# Designing an antibody Fv against HU-beta

The target is the bacterial DNA-binding protein HU-beta: MTKTELVDNIAEKTGLTKKDSKQAVDAFLEVITDTLKSEATKDADERDKVQLIGFGSFEVRDRSARTGRNPQTGEELQIPARKVPAFKSGKGLKDAVNGDK

The starting Fv, numbered sequentially along each chain: VH: EVQLQESGPSLVKPSQTLSLTCSVTGDSITNNHWSWIRKFPGNKLEYMGYILNSGNTYYHPSLKSRISITRDTSKNQHYLQLSSVTTEDTATYYCANLKLNYWGEGTLVTVSA VL: DIVLTQSPATLSVTPGDSVSLSCRASQSVDLFLHWYQQKSHESPRLLIKYASQLVSGIPSRFSGSGSGTDFTLSINSVETEDFGMYFCQQDFDRLRTFGGGTKLEIK

Co-folded model of the target and the binder:
């Protein structure tokens, strides 16, 4: 399913125009992105999530620094710590995928 | 299989109201959006208007004062009324669902004294 | 209103020719531009949806391209069954509109 098809389906369900539905989808993605960018500036224990009860949540996670190996030379290299955006599925979404409801 | 059938008069006099019925089989008219489109002599198409699942209607501005699209969900039909017709309203009239690509066969309506 | 301007108005070709039909929108319709064929005494038939998606059952000689305001329907090697009217249609805004059409006719 493409973004265009998603917008079309949302317009169908809401009765909005496809123009307004596209604006809503774009705004949804922008708000999540901006929120995670802001939360990424905080220490991990102070971060908040974008929580969609019954569906899932969007959060920032830390990935630790680690040592790897260059596959071309075999030399040891350092892989720096970084932050990773993540989605955690909720029970409602997990159940729907498995046909439990 | 979804089928659409237009019905109504083939001849209407100027200043009268044109009334057409679209009968839908194989789906409920409250499940989707239903449209009226017309083709003029000279092969021009006009999107006249549509009715949503909610019953809300939207009309082409050039027709806004003369057009009404309504429905009867118990008969699974939707209706077009076009008031104060002139010879310029002579066209083939289609009911359609453009998202699902369902079209009626069309009905020619001639407006003539 | 979003006005769709189709060009040329008439295109006269010999079977086997390849052709391109233009549709220009007065405002962006993003990818919400669809192409229809209408032959004499038939209802319109959807060929291309969302600017470039070929509808199931439509021959692969048909293709669509474009986004925003400029769109093209292409027919590679026109067949005799392809002659008729071609319309672009937008459903991006509240007022859904058709273009003026291009007549594809035998030379």
């Amino acid at each position: 399913m493409t973004k265009t098809e998603l917008v079309d389906n949302i317009a169908e369900k809401t009765g909005l125009t496809k123009k307004d539905s596209k604006q809503a989808v774009d705004a949804f993605l922008e708000v999540i992105t901006d929120t995670l960018k802001s939360e990424a500036t905080k220490d991990a224990d102070e971060r908040d999530k974008v929580q969609l009860i019954g569906f899932g949540s969007f959060e920032v996670r830390d990935r630790s620094a680690r040592t790897g190996r260059n596959p071309q030379t075999g030399e040891e290299l350092q892989i720096p710590a970084r932050k990773v955006p993540a989605f955690k599925s909720g029970k409602g979404l997990k159940d729907a995928v498995n046909g439990d409801k | 299989e979804v089928q659409l059938q237009e019905s109504g008069p083939s001849l209407v006099k100027p200043s009268q109201t044109l009334s057409l019925t679209c009968s839908v089989t194989g789906d409920s008219i409250t499940n989707n959006h239903w449209s009226w489109i017309r083709k003029f002599p000279g092969n021009k198409l006009e999107y006249m208007g549509y009715i949503l699942n909610s019953g809300n209607t939207y009309y082409h501005p050039s027709l806004k004062s003369r057009i009404s699209i309504t429905r009867d969900t118990s008969k699974n039909q939707h209706y077009l009324q076009l008031s104060s017709v002139t010879t310029e309203d002579t066209a083939t009239y289609y009911c359609a669902n453009l998202k699902l690509n369902y079209w009626g066969e069309g009905t020619l309506v001639t407006v003539s004294a | 209103d979003i006005v769709l301007t189709q060009s040329p108005a008439t295109l006269s070709v010999t079977p086997g020719d390849s052709v391109s039909l233009s549709c220009r929108a007065s405002q962006s319709v993003d990818l919400f531009l669809h192409w229809y064929q209408q032959k004499s005494h038939e209802s319109p038939r959807l060929l291309i949806k969302y600017a470039s998606q070929l509808v199931s059952g439509i021959p692969s000689r048909f293709s669509g391209s474009g986004s925003g305001t400029d769109f093209t329907l292409s027919i590679n090697s026109v067949e005799t069954e392809d002659f008729g009217m071609y319309f672009c249609q937008q459903d991006f805004d509240r007022l859904r509109t058709f273009g003026g059409g291009t007549k594809l006719e035998i030379k």

All structures and binding outcomes here are computer predictions rather than measurements.

## The VL loops and VH CDR3

Q: Step 1 makes VL F32->W, F92->V and L95->P. F32 rests against target T4, V7 and K18, and L95 has no lasting contact. F92 lies along target K18, K19 and K22, with a backbone hydrogen bond to K19. What happens?

A: Predicted affinity holds level, and the parent sequence stays. VL W32 additionally reaches target D8 and K22, and VL D93 gains a salt bridge to K19. VL V92 covers less surface but bonds to the backbone of both K18 and K19. Gains and losses may cancel.

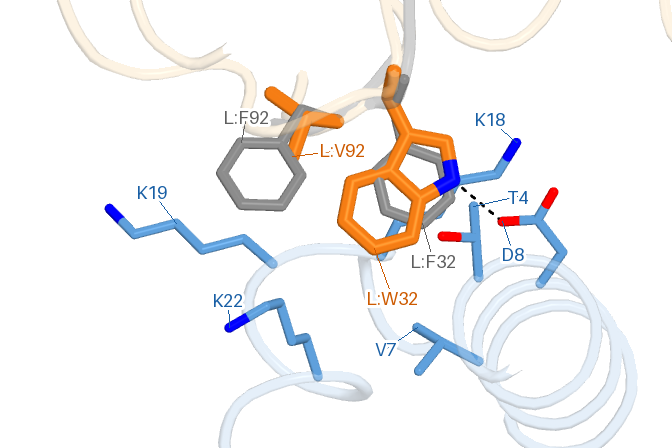
VL F32->W and F92->V near target T4, D8, K18 and K22, with old side chains gray, new ones orange and target residues blue. Dashes in these pictures mark polar contacts in a single prediction; a bond that most other predictions lack is treated as absent in the text.

Q: How do the same two phenylalanines respond in step 2, to VL F32->Y and F92->D?

A: Predicted affinity falls, and the model cannot place the antibody reliably. Aspartate may complement lysine's charge, but it offers little surface to the hydrocarbon stems of the target's lysines.

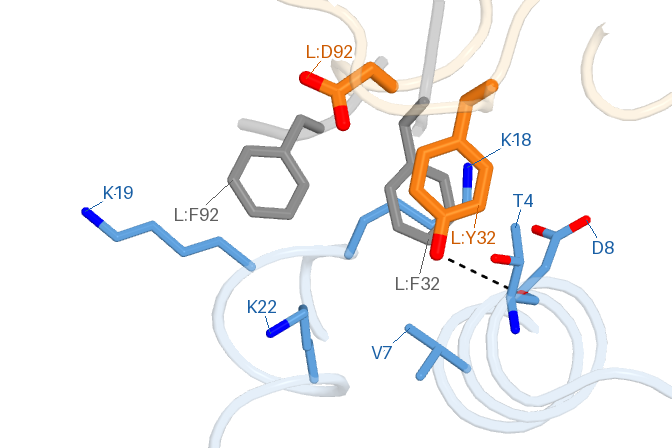
VL F32->Y and F92->D near target T4, V7, K18 and K22.

Q: VH K99 forms a salt bridge with target E12, and VL R94 leans on target T17. What does step 3 do with VH K99->H plus VL F92->D and R94->T?

A: Predicted affinity falls steeply, leaving no dependable pose. Histidine is short and mostly neutral, so losing the salt bridge may compound the loss of the VL ring.

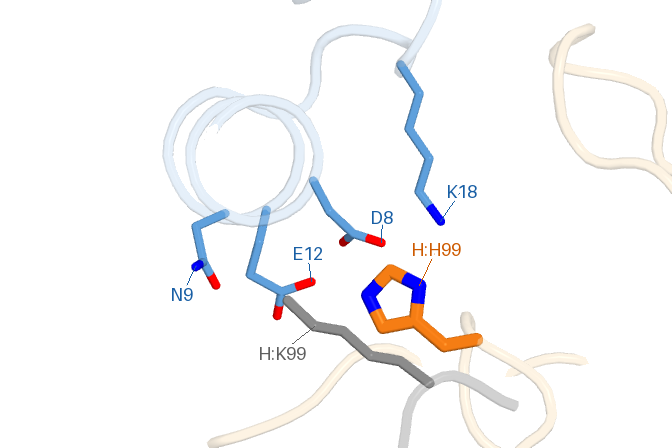
VH K99->H, overlaid on the parent pose, near target D8, N9 and E12.

Q: VH H33 only grazes target E12. What follows in step 4 from VH H33->N with VL R94->Q, beside target T17?

A: The pair is predicted to be tolerated, without displacing the parent sequence. VH N33 hydrogen-bonds to E12, and VL Q94 still touches T17, suggesting that this contact needs no positive charge.

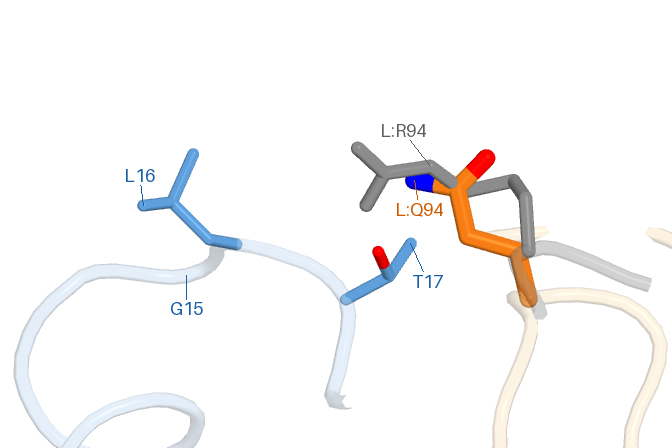
VL R94->Q beside target G15, L16 and T17.

Q: VL D30 sits against target K22, and VL D91 forms a salt bridge with target K18. What comes of VL D30->M and D91->Q in step 5?

A: They are predicted to be severely damaging, and the binding mode becomes uncertain. Both remove negative charge facing lysines, a plausible cause, though their shares cannot be separated.

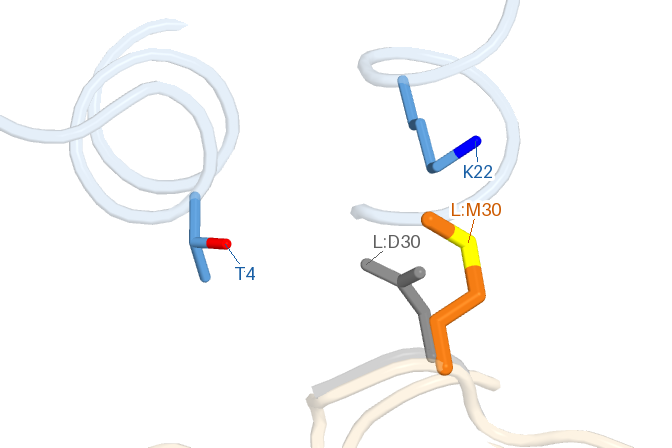
VL D30->M, overlaid on the parent pose, near target T4 and K22.

Q: Step 6 revisits the residues covering target T17 to K22. What do VL F92->H and R94->K bring?

A: Predicted affinity decreases sharply, with no trustworthy pose. Lysine preserves arginine's charge, so the smaller, more polar ring at VL 92 is the likelier cause.

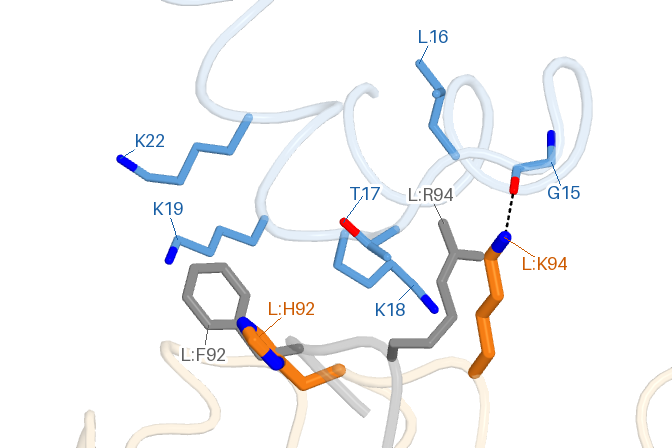
VL F92->H and R94->K beside target T17, K18, K19 and K22.

Q: VL L31 and Y50 both touch target T4, and Y50 hydrogen-bonds to target D8. How does step 7 fare with VL L31->I and Y50->F, plus D91->N and F92->Y beside target K18?

A: The set is predicted to destabilize the complex greatly, and no clear pose emerges. These substitutions look conservative, yet they remove the hydroxyl that bonds to D8 and the charge that pairs with K18. Either loss could contribute.

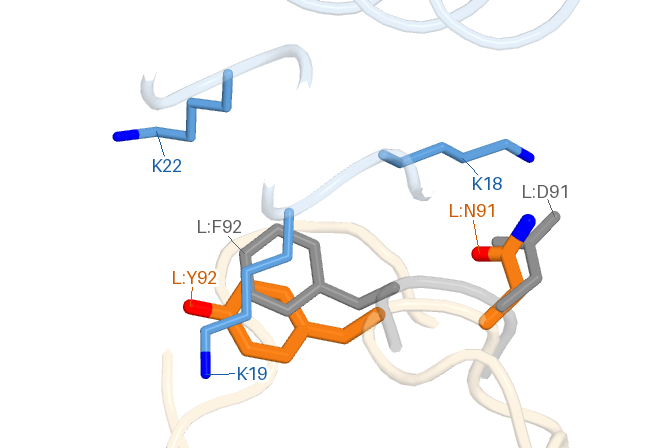
VL F92->Y and D91->N, overlaid on the parent pose, near target K18, K19 and K22.

## Contacts around target E12 to K22

Q: VH L52 brushes target G15, while VL L31 and R94 touch target T4 and T17. What results from VH L52->Q with VL L31->M and R94->K in step 8?

A: Predicted affinity is essentially unchanged, so the parent sequence stands. VH Q52 bonds to the G15 backbone, VL M31 scarcely reaches T4, and VL K94 keeps T17. Lysine's acceptability here casts further suspicion on VL H92 in step 6.

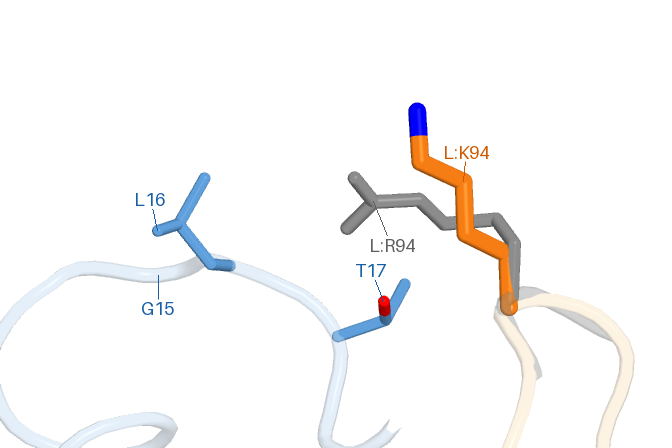
VL R94->K beside target G15, L16 and T17.

Q: VH N31 skims target E12, the partner of VH K99. What if step 9 makes VH N31->S and K99->S, with VL D30->S and F92->L beside target K22?

A: Predicted affinity falls a long way, and the antibody finds no convincing placement. Giving up a salt bridge, an acid and an aromatic face together probably weakens both ends of the site.

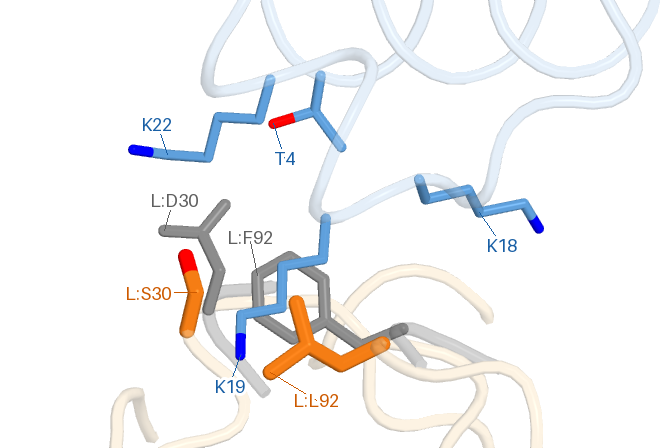
VL F92->L and D30->S, overlaid on the parent pose, near target K18, K19 and K22.

Q: Step 10 again changes the partners of target E12 and the lysine cluster. What do VH K99->R and VL F92->W do?

A: Predicted affinity rises, and this becomes the parent sequence. VH R99 keeps the E12 salt bridge and adds a hydrogen bond to target N9. VL W92 covers K18, K19 and K22 and bonds to the backbone of the first two. Arginine's extra donors and tryptophan's broad face may both help.

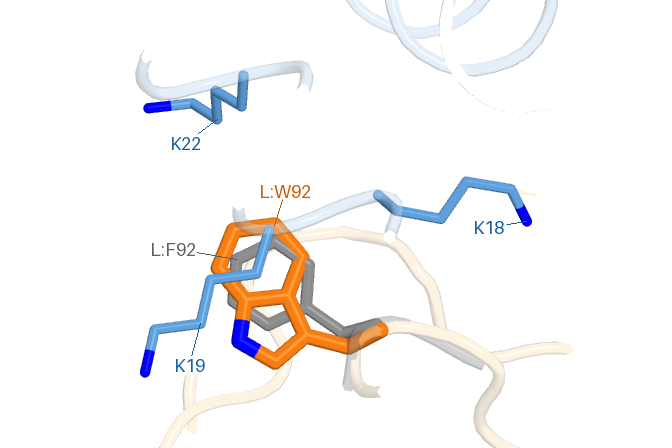
VL F92->W against target K18, K19 and K22.

Q: VH H33 now hydrogen-bonds to target E12, which VH N53 grazes, while VH L98 has no steady partner. VL R94 touches target T17 and bonds to the G15 backbone. What about step 11, with VH H33->N, N53->T and L98->K plus VL R94->H?

A: The combination is predicted to be advantageous and is carried forward. VH K98 forms a salt bridge with E12 as VH R99 loses its own. VH N33 preserves the hydrogen bonds, VH T53 makes no lasting contact, and VL H94 retains only T17. Added positive charge near the acidic helix may explain the gain.

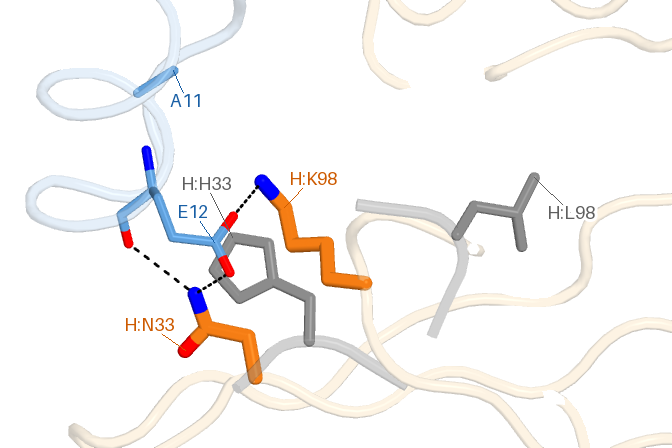
VH H33->N and L98->K near target A11 and E12.

## VL CDR2 and the target's first helix

Q: VL Q53 hardly reaches target E5, and VL L95 has no regular contact. What is the effect of VL Q53->K and L95->P in step 12?

A: Predicted affinity increases, and both join the parent sequence. VL K53 forms a salt bridge with E5, and VL D93 forms one with target K19. The latter also accompanied VL P95 in step 1, so proline may position the loop.

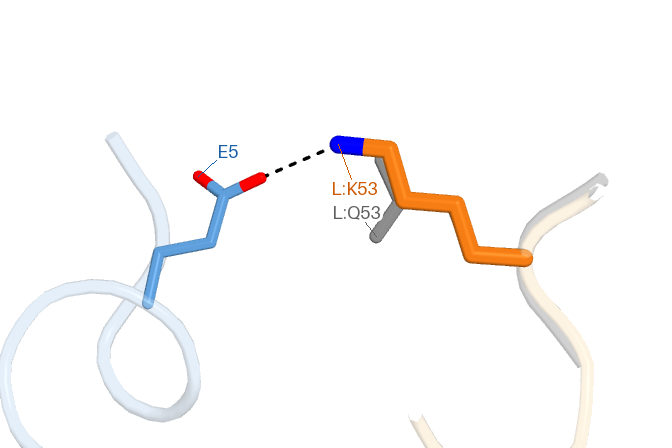
VL Q53->K beside target E5.

Q: VL Y50 lies across target T4, E5 and D8, hydrogen-bonding to D8, whereas VL V55 and R96 lack steady contacts. Where do VL Y50->D, V55->I and R96->F lead in step 13?

A: They are predicted to stabilize the complex and are all kept. VL D50 touches only T4, I55 and F96 make no lasting contact, and VH R99 regains its salt bridge to target E12. Contacts explain this poorly, though less positive charge near target K18 might help.

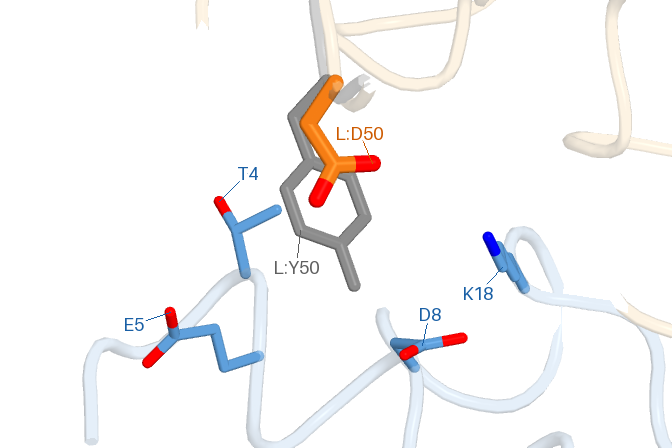
VL Y50->D near target T4, E5, D8 and K18.

## Across the VH and VL contacts

Q: VH Y50 hydrogen-bonds to the backbone of target G15, and VL H94 rests on target T17. How does step 14, VH Y50->L with VL H94->F, compare?

A: Predicted affinity decreases. VH L50 has no hydroxyl to offer G15, and VL F94 only skims T17. This loop seems to suit polar partners.

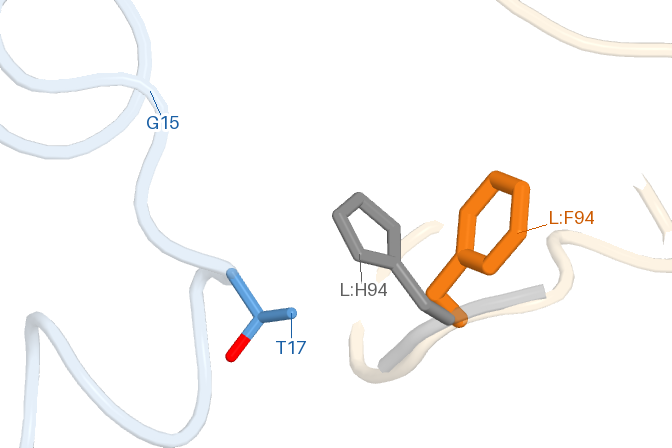
VL H94->F near target G15 and T17.

Q: VL D91 pairs with target K18, and VL W92 spans the three lysines. What happens with VL D91->G and W92->V in step 15?

A: Predicted affinity falls heavily. The K18 salt bridge disappears, as does one between VL D30 and target K22. VL V92 keeps the backbone bonds but lies against K19 alone. Valine was tolerated in step 1 alongside VL W32 and D91, so losing the acid may matter most.

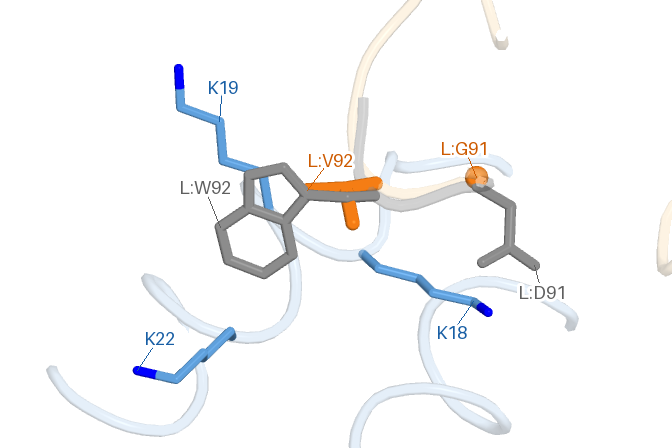
VL W92->V and D91->G near target K18, K19 and K22.

Q: VH N56 has no steady contact, VH K98 pairs with target E12, and VL D50 touches target T4. What does step 16 yield with VH N56->S and K98->G plus VL D50->Y?

A: The trio is predicted to be damaging. VL Y50 recovers its contacts with target E5 and D8, and VH S56 stays clear, but VH G98 gives up the salt bridge. That loss may outweigh the restored contacts.

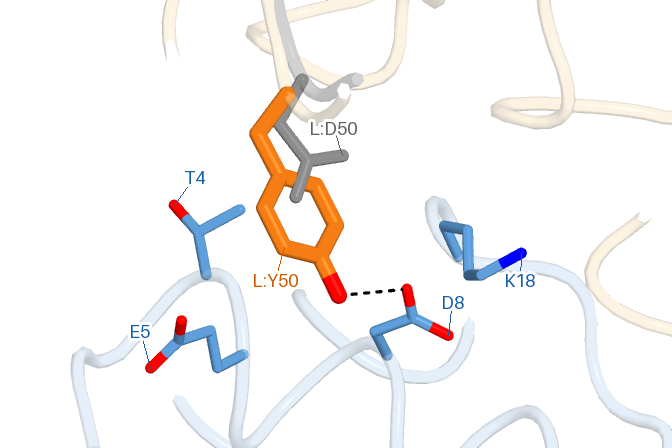
VL D50->Y near target T4, E5, D8 and K18.

Q: VH R99 engages target D8, N9 and E12, VL D50 touches target T4, and VL D93 pairs with target K19. What follows VH R99->Y with VL D50->G and D93->L in step 17?

A: The set is predicted to destabilize the complex markedly. VH Y99 and VL L93 still touch E12 and K19 but form no salt bridges, and VL G50 loses T4. Bulk apparently cannot replace complementary charge here.

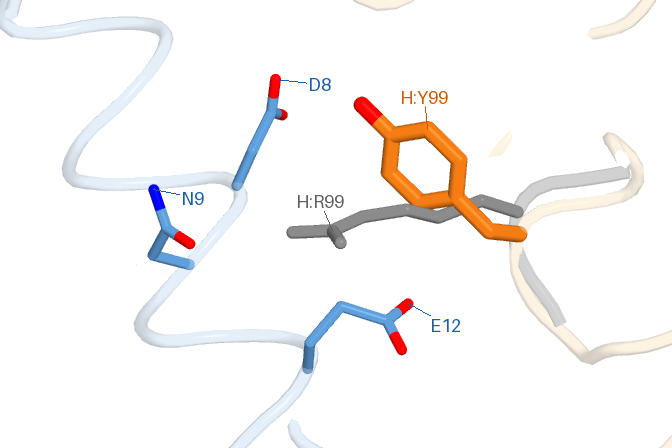
VH R99->Y near target D8, N9 and E12.

## What the target wants

The best design comes from step 13, with predicted affinity far above the start and a confidently modelled interface: VH: EVQLQESGPSLVKPSQTLSLTCSVTGDSITNNNWSWIRKFPGNKLEYMGYILTSGNTYYHPSLKSRISITRDTSKNQHYLQLSSVTTEDTATYYCANKRLNYWGEGTLVTVSA VL: DIVLTQSPATLSVTPGDSVSLSCRASQSVDLFLHWYQQKSHESPRLLIKDASKLISGIPSRFSGSGSGTDFTLSINSVETEDFGMYFCQQDWDHPFTFGGGTKLEIK

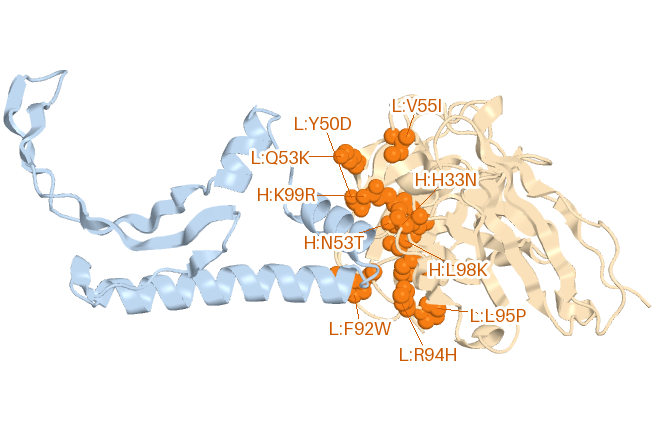
The final complex, with the target pale blue, the binder pale orange and side chains that differ from the start as orange spheres.

The predictions favor a binder with two oppositely charged regions, although substitutions came in groups and individual credit is inferred. The target's acidic E5, D8 and E12 suit long basic side chains: lysine at VL 53 and VH 98, and arginine at VH 99, supported by hydrogen bonds from VH N33. Target K18, K19 and K22 suit aspartates at VL 91, 93 and 30, respectively, with tryptophan at VL 92 lying across their stems.

Around these, the favored design keeps an aromatic at VL 32 against target T4 and V7, tyrosine at VH 50 for the G15 backbone, and a polar residue at VL 94 beside T17. The predictions argue against neutralizing VL D91, removing positive charge at VH 98 or 99, or putting aspartate or histidine at VL 92.